# Designing a minibinder for a phage deoxycytidylate deaminase

How can a small helical protein cover a greasy patch while accommodating the charges and exposed backbone around it? That is the problem posed by this site on a deoxycytidylate deaminase from Caudoviricetes, where a helix and a strand lie beside polar loops.

The target: MHSWDKRFMEMAELVASWSKDPRTKVGCVLADSKHRVLGVGYNGFPRGVNDRDDRYANREVKLAMVKHAEENAVFNAAKHDLSDAVAYVTLAPCSSCAGTLIQAGVRRVVFPEPDPEHMTRHYGNYELMLQMLSEARVLKSVITKEGVIK

The starting binder, 67 residues long: DEEEEYERPEYLQEMLIVLMNVMRDFEDSDEAFKAMIEFLKRLGKKKLSREEFMDEVMEFLRRLRKN

Predicted starting complex, target first:
């Protein structure tokens, strides 16, 4: 457990590093129960949309055009059955992306413990995200700053 | 210059999936996993064509089998 969950989180961090977002880089890895990688995604513009640096530098434009890592990972894995998949995300998903993972049939979501400053700004959305996962019976695993999975 | 950046994510995704599936079957060790991560970090910093990417991946896999 510890070895593979940590490996896939480290892989998700690598995927995050591919993002051109100047402020927040997020990565997501989808893997099955046999530890096969089904798809990966990072926050970025959709396929075919020019990935210009000036668009990322303009916050309003970036927010209008960017897709989240979780959504990109799910669509990049679209040819696979995700009902046995675990999603490894380098940042706690927002409620919208939790909805995407639920609709995809993902069985478990793994993400790092949010820092206190982020929680202050996003607490309500985070609580809704957790409630959605619980109601849909999608398991969650939170990685502490010490690297312990809870 | 921007057109090549759009295609890089797809190559990296495909290569990650191939490498992980090969490593899962043949080289299930923390050392091999770390080597794969470092290899992909180096490739991610390069401006390579699809064929050059595939050549690098095949060479990496050849080295893993020697260990």
């Amino acid at each position: 457990m510890h070895s593979w969950d940590k490996r896939f989180m480290e892989m998700a961090e690598l995927v995050a590093s591919w993002s051109k977002d100047p402020r927040t880089k997020v990565g997501c890895v989808l893997a099955d129960s046999k530890h096969r990688v089904l798809g990966v995604g990072y926050n970025g513009f959709p396929r075919g949309v020019n990935d210009r640096d000036d668009r990322y530098a303009n916050r309003e434009v970036k927010l209008a055009m960017v897709k989240h890592a979780e959504e990109n990972a799910v669509f990049n894995a679209a040819k696979h059955d995700l009902s046995d998949a675990v999603a490894y995300v380098t940042l706690a998903p927002c409620s919208s992306c939790a909805g995407t993972l639920i609709q995809a049939g993902v069985r478990r979501v793994v993400f790092p413990e949010p820092d206190p400053e982020h929680m202050t700004r996003h607490y309500g959305n985070y609580e809704l995200m957790l409630q959605m996962l619980s109601e849909a019976r999608v398991l969650k695993s939170v990685i502490t700053k010490e690297g312990v999975i809870k | 210059d921007e057109e090549e950046e759009y295609e890089r994510p797809e190559y990296l995704q495909e290569m990650l999936i191939v490498l992980m599936n090969v490593m899962r079957d043949f080289e299930d060790s923390d050392e091999a996993f770390k080597a794969m991560i470092e290899f992909l970090k180096r490739l991610g910093k390069k401006k390579l064509s699809r064929e050059e990417f595939m050549d690098e991946v095949m060479e990496f896999l050849r080295r893993l089998r020697k260990n």

Every structure and outcome here is a model's prediction, untested by experiment. Each design makes substitutions in the best binder so far and is compared with it.

## The two contact helices

Is Q13→F/R24→Q predicted to bind better or worse than the starting design? Worse. In the first helix, Q13 rests on the target's V40 and hydrogen-bonds to its N76, while R24 lies against its H35 and R36. Phenylalanine cannot make that bond, but with two changes and no reliable pose, the cause stays open.

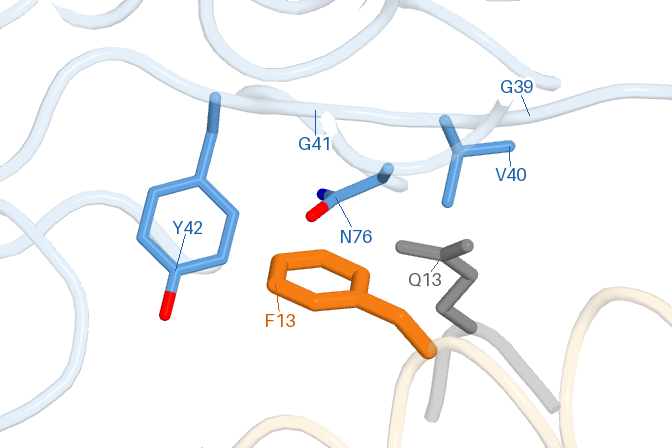
Q13→F near target V40, Y42 and N76, with the old side chain gray, the new one orange and target residues blue. These views use one predicted model apiece and draw its polar contacts as dashes; only those that persist from model to model count as bonds in the text.

How would you rate I37→V for predicted affinity: positive, negative or null? Negative, most likely. On the second helix, I37 only grazes the target's E10, M11 and L14, yet removing one carbon leaves no dependable pose. Such faint contacts do not explain the loss.

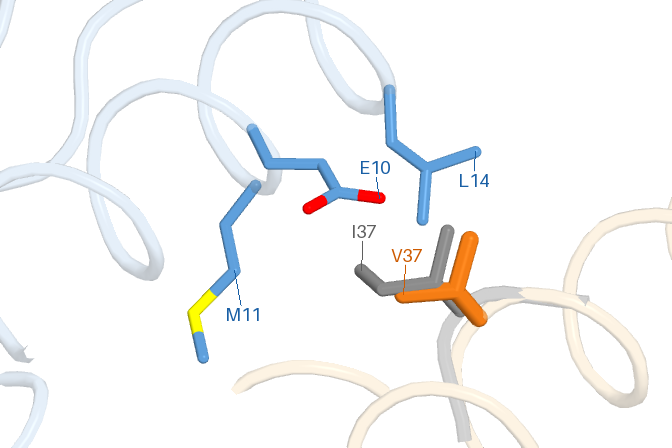
I37→V beside target E10, M11 and L14.

Is P9→K/S29→V predicted to bind more strongly? Yes, and it becomes the best design so far. P9 lay on the target's Y42; lysine lies along its W18 and hydrogen-bonds to that residue's backbone. S29 merely brushed the target's R7, whereas valine packs against its W4. Either could supply the gain, which comes despite the binder's Q13 losing its hydrogen bond.

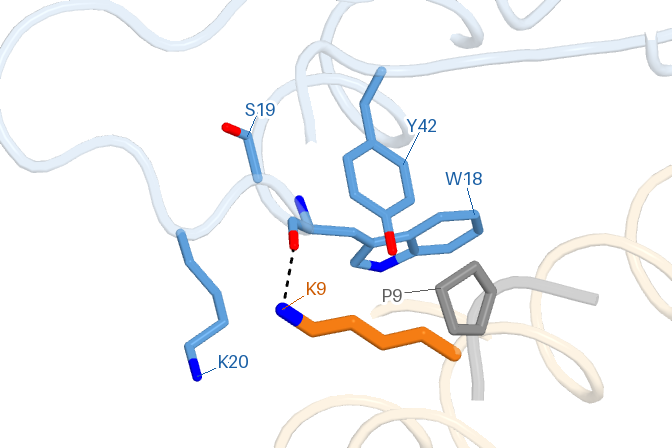
P9→K among target W18, S19, K20 and Y42.

Would Y6→Q be a gain or a loss in modelled binding? Neither, so it is dropped. Y6 leans on the target's R47, while glutamine only skims the loop from P46 to D51. The ring apparently contributes little.

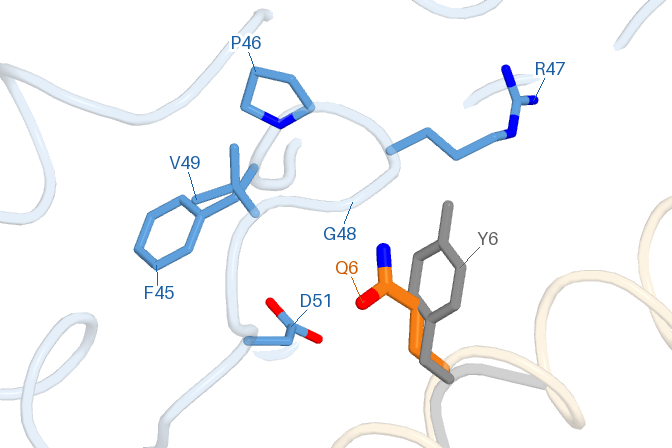
Y6→Q beside the target loop from F45 to D51.

Would K9→P/L12→E be expected to outcompete the best design so far? No, it would plausibly lose. K9 and L12 both cover the target's W18; neither replacement keeps a steady contact, and the pose changes. Proline cannot donate lysine's hydrogen bond, and a carboxylate is a poor partner for a tryptophan face, so both may contribute.

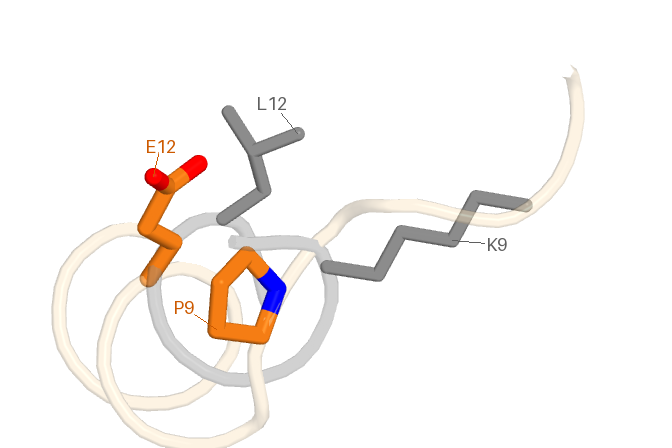
K9→P/L12→E, with the old binder laid onto the new pose and no target residue close enough to draw.

Does the model have N21→K/L40→V binding more weakly or more strongly? Roughly equally, and neither substitution is kept. N21 hydrogen-bonds to the backbone of the target's V37, while lysine finds no lasting partner. Valine retains L40's contact with the target's L14 and adds W18, and the binder's Q13 regains its bond. Losses and gains may cancel.

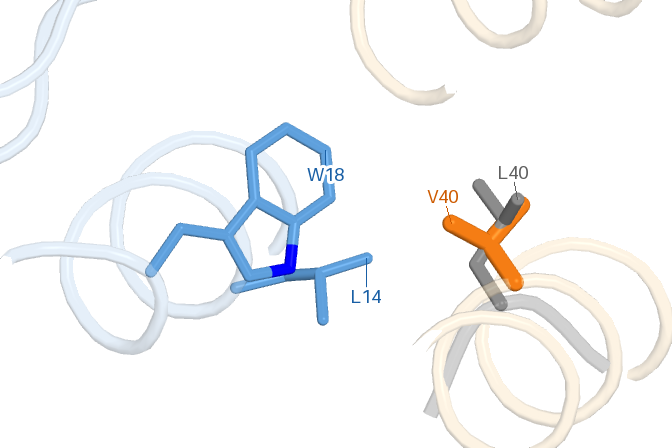
L40→V next to target L14 and W18.

Should M20→D/F33→I bind better or worse, by prediction? Far worse, with no trustworthy pose. M20 nestles among the target's W4, M11 and V37, and F33 covers its R7, E10 and M11. Burying aspartate's charge among nonpolar groups is probably costly, though losing the aromatic ring may also matter.

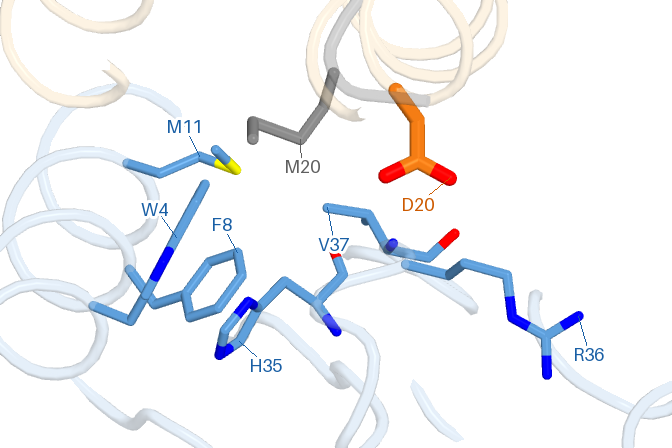
M20→D laid onto the earlier pose, near target W4, F8, M11 and V37.

## The target loop around D51

Is Y6→R positive, negative or null for computed affinity? Strongly positive, and it is now the best design so far. Where tyrosine rested on the target's R47, arginine hydrogen-bonds to the backbone of its P46 and V49 and forms a salt bridge with its D51. A long side chain rich in hydrogen-bond donors seems well suited to this loop's carbonyls.

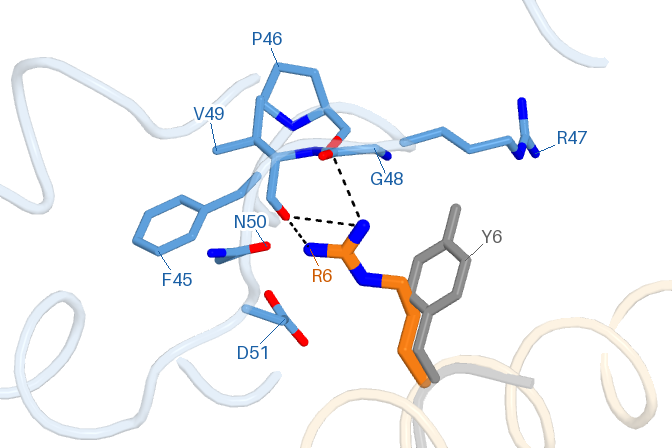
Y6→R beside target P46, R47, V49 and D51.

Does R6→E/K9→A bind more strongly in the model? No, far more weakly, and its pose is uncertain. Glutamate puts a negative charge where R6 paired with the target's D51, and alanine lacks the length with which K9 reached its W18 and Y42. The two effects cannot be separated here.

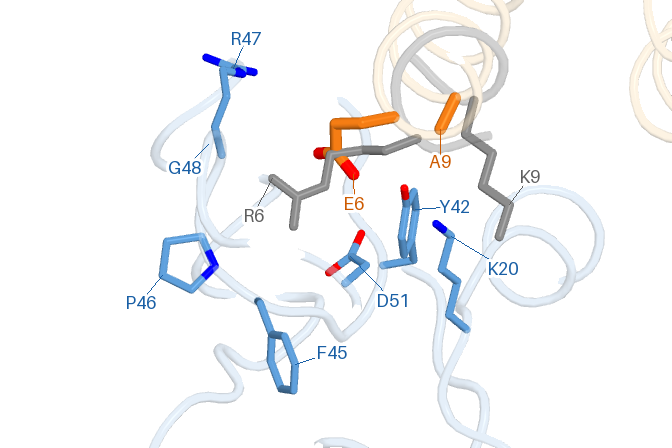
R6→E/K9→A near target K20, Y42, P46 and D51.

Is R6→E/K47→R a predicted gain or loss? A large loss, again without a reliable pose. The binder's K47, in a loop, has no steady target contact, and arginine preserves its charge. Suspicion therefore falls on E6, which cannot donate R6's hydrogen bonds and probably repels the target's D51.

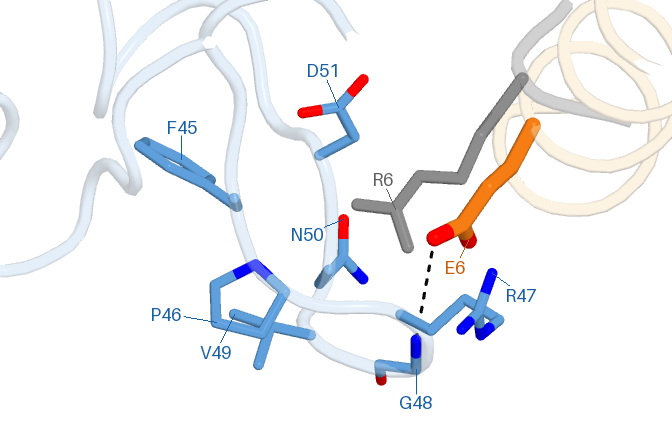
R6→E facing target P46, V49 and D51.

## The patch around the target's W4 and R36

Would M20→A/R24→K outcompete the best design so far in the model? Plausibly yes, and it takes over that role. Alanine keeps only the target's M11 from methionine's contacts. Lysine gives up R24's bond to the target's K34 backbone but lies against its W4, H35 and R36, without the close charge opposition to R36. The binder's F33 now reaches the target's W4. Less crowding or less repulsion could explain the gain.

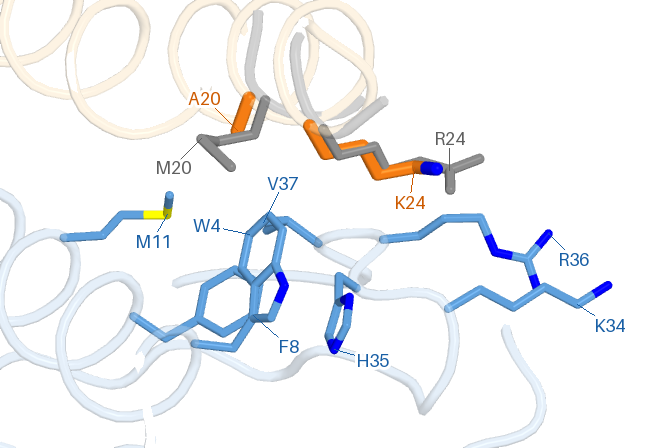
M20→A/R24→K among target W4, M11, H35 and R36.

## The first helix and its partners

Is E2→W/R6→Q expected to bind more weakly or more strongly? Probably neither, so it is set aside. E2 lies along the target's D51, R52 and D53; tryptophan moves to its G48, V49 and N50. Glutamine loses R6's salt bridge but hydrogen-bonds to the target's G48 and V49 backbone, and the binder's E5 pairs with the target's K20. Backbone bonding, which the earlier Q6 lacked, may matter more than positive charge.

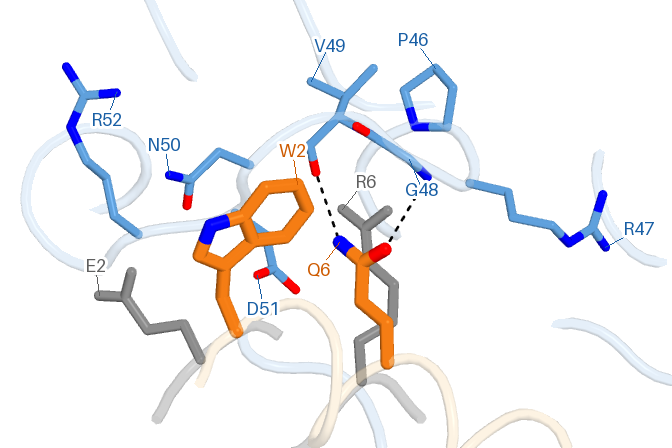
E2→W/R6→Q along target G48, V49, N50 and D51.

Is E2→W alone predicted to bind better or worse? About the same, and it is not kept. E2 hydrogen-bonds to the backbone of the target's D53 but sits near that residue's negative charge. Tryptophan sheds both interactions and packs on the target's N50, D51 and R52, seemingly an even trade.

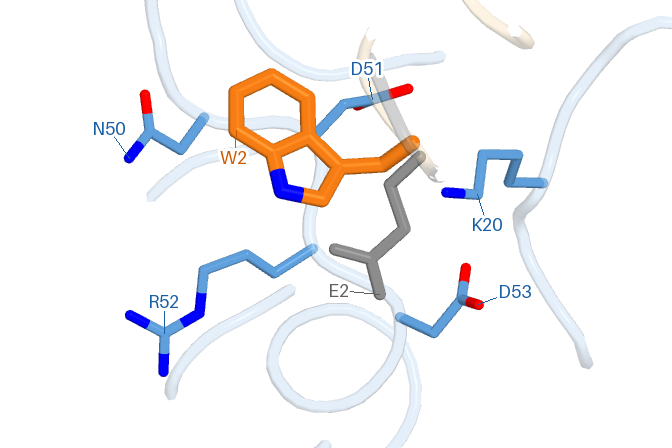
E2→W beside target N50, D51, R52 and D53.

Where would you place E2→W/E10→R for predicted affinity: positive, negative or null? Null, most likely. Tryptophan settles as before. The binder's E10 only brushed the target's R47, and arginine makes no steady contact, which may be why reversing the charge goes unnoticed.

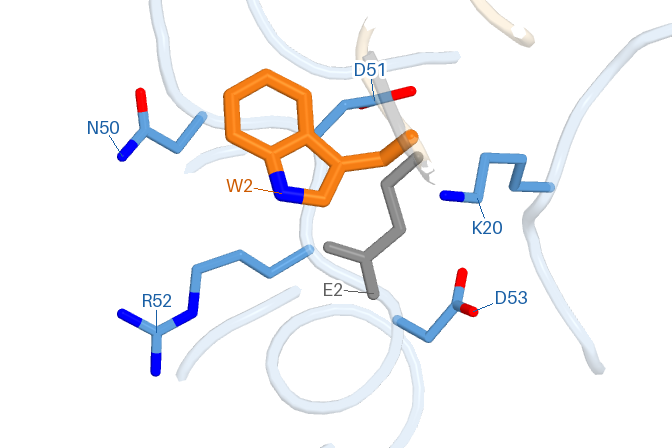
E2→W near target K20, N50, D51 and R52.

Is E2→W/M58→E computed to bind more strongly? No, it appears comparable. Tryptophan repeats its loop contacts, and position 58, on the binder's third helix, stays clear of the target with either side chain.

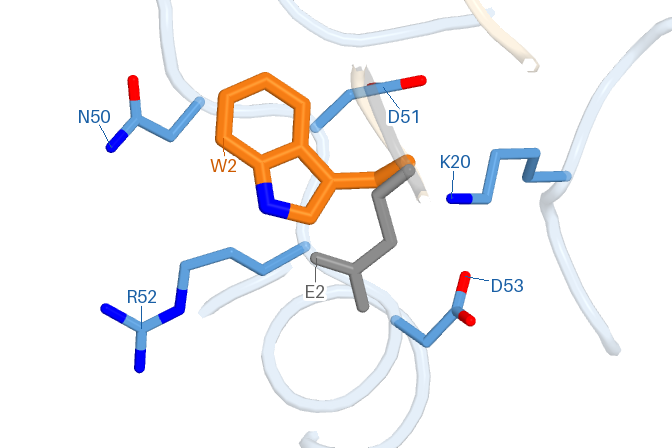
E2→W with target residues N50 through D53.

Would E2→W/E7→Q bring a modelled gain or loss? Neither. Tryptophan again meets the target's N50 through R52, and neither E7 nor Q7 holds a contact. None of these tryptophan designs is carried forward.

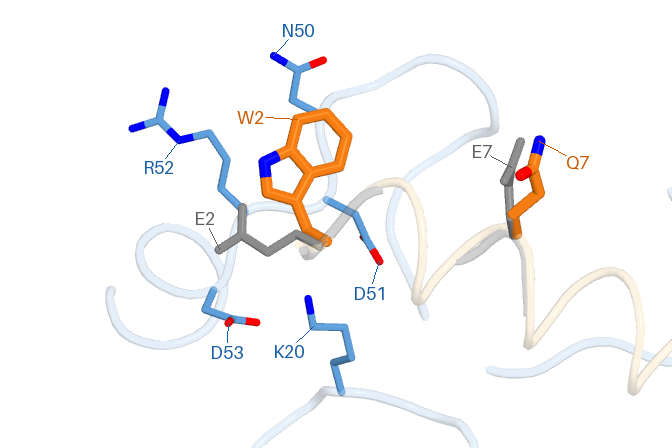
E2→W/E7→Q near target K20, D51 and R52.

Could L16→E/I17→F be expected to outcompete the best design so far? No, it would plausibly lose by a wide margin. L16 packs on the target's M11 and W18, and I17 on its V40. The pose changes, leaving glutamate without a steady partner and phenylalanine against the target's K79 and H80. Charge on a greasy surface, extra bulk, or both may displace the helix.

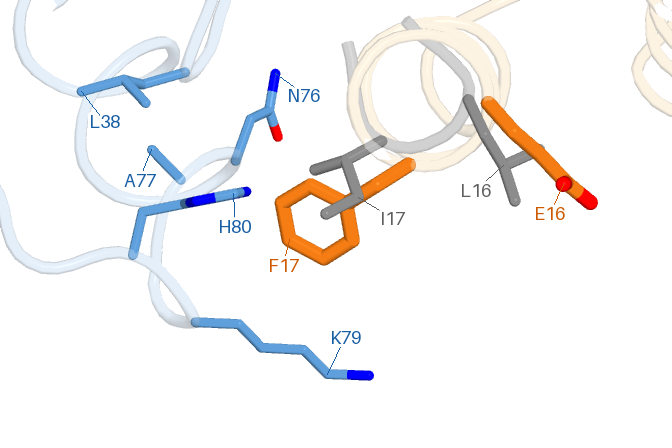
L16→E/I17→F, with the old binder laid onto the new pose, near target N76, K79 and H80.

Is predicted binding weaker or stronger with E2→P/I17→V? Roughly equal, so nothing is adopted. Proline keeps only the target's D51 from E2's contacts, while valine retains I17's partner, the target's V40, and adds V37. A smaller branched side chain seems to fit.

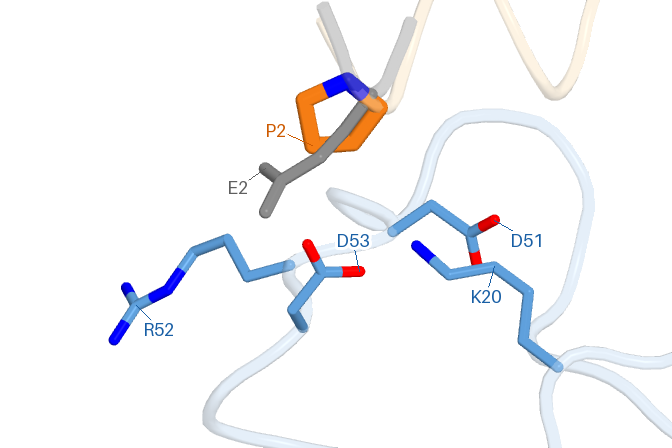
E2→P beside target D51, R52 and D53.

Is E2→R/N21→Y modelled to bind better or worse? Worse. Arginine loses E2's backbone bond, touches the target's R52 and approaches the like charge of its K20. Tyrosine keeps N21's contact with the target's R36 but loses the bond to V37, and the binder's L16 slips off the target's M11. N21→K lost that bond without evident cost, so the bond alone is an unlikely explanation.

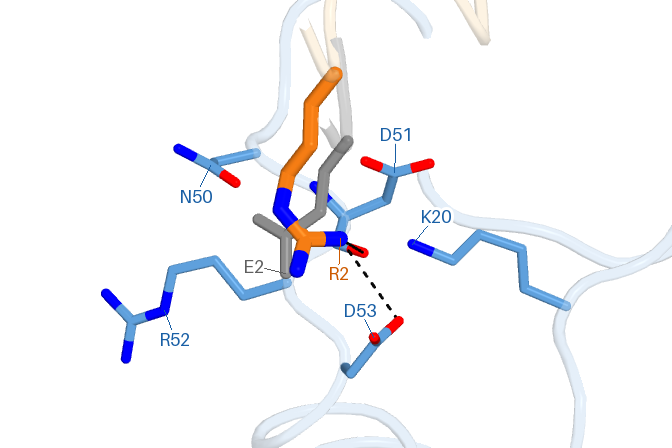
E2→R near target K20, R52 and D53.

## What the site asks of a binder

The best design overall carries Y6→R/P9→K/M20→A/R24→K/S29→V. It has a confidently modelled interface and is predicted to bind far better than the start.

Its sequence: DEEEERERKEYLQEMLIVLANVMKDFEDVDEAFKAMIEFLKRLGKKKLSREEFMDEVMEFLRRLRKN

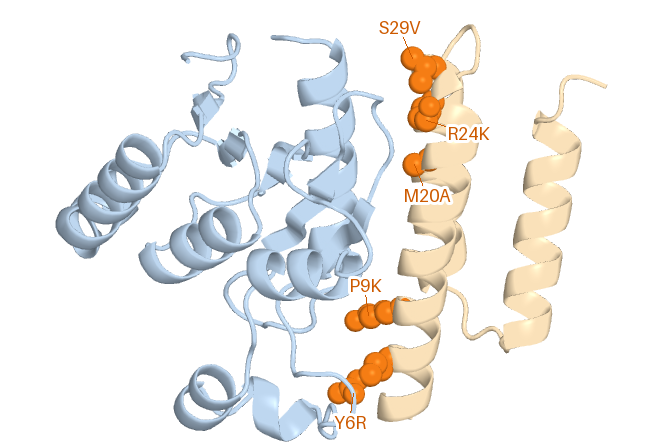
The final complex, with the target pale blue, the binder pale orange and side chains that differ from the start as orange spheres.

The predictions favor a hydrogen-bond donor at binder position 6, with arginine the best supported, reaching the backbone of the target's loop near V49. They favor nonpolar packing from the binder's L12, L16, I17 and a small A20 across the target's W18, M11 and V40, with V29, F33, I37 and L40 covering its helix from W4 to L14. Lysines at 9 and 24 seem suited to lie along the target's tryptophans, although each arrived with another substitution. Polar support comes from the binder's N21, bonded to the target's V37 backbone, and D30, paired with the target's R7.

Binder positions 2, 7, 10 and 58 look tolerant, though arginine at 2 is suspect. The predictions argue against shortening I37 and, with the caution that each was tried only in a pair, against bulky rings at 13, 17 and 21 and acidic side chains at 6, 12, 16 and 20.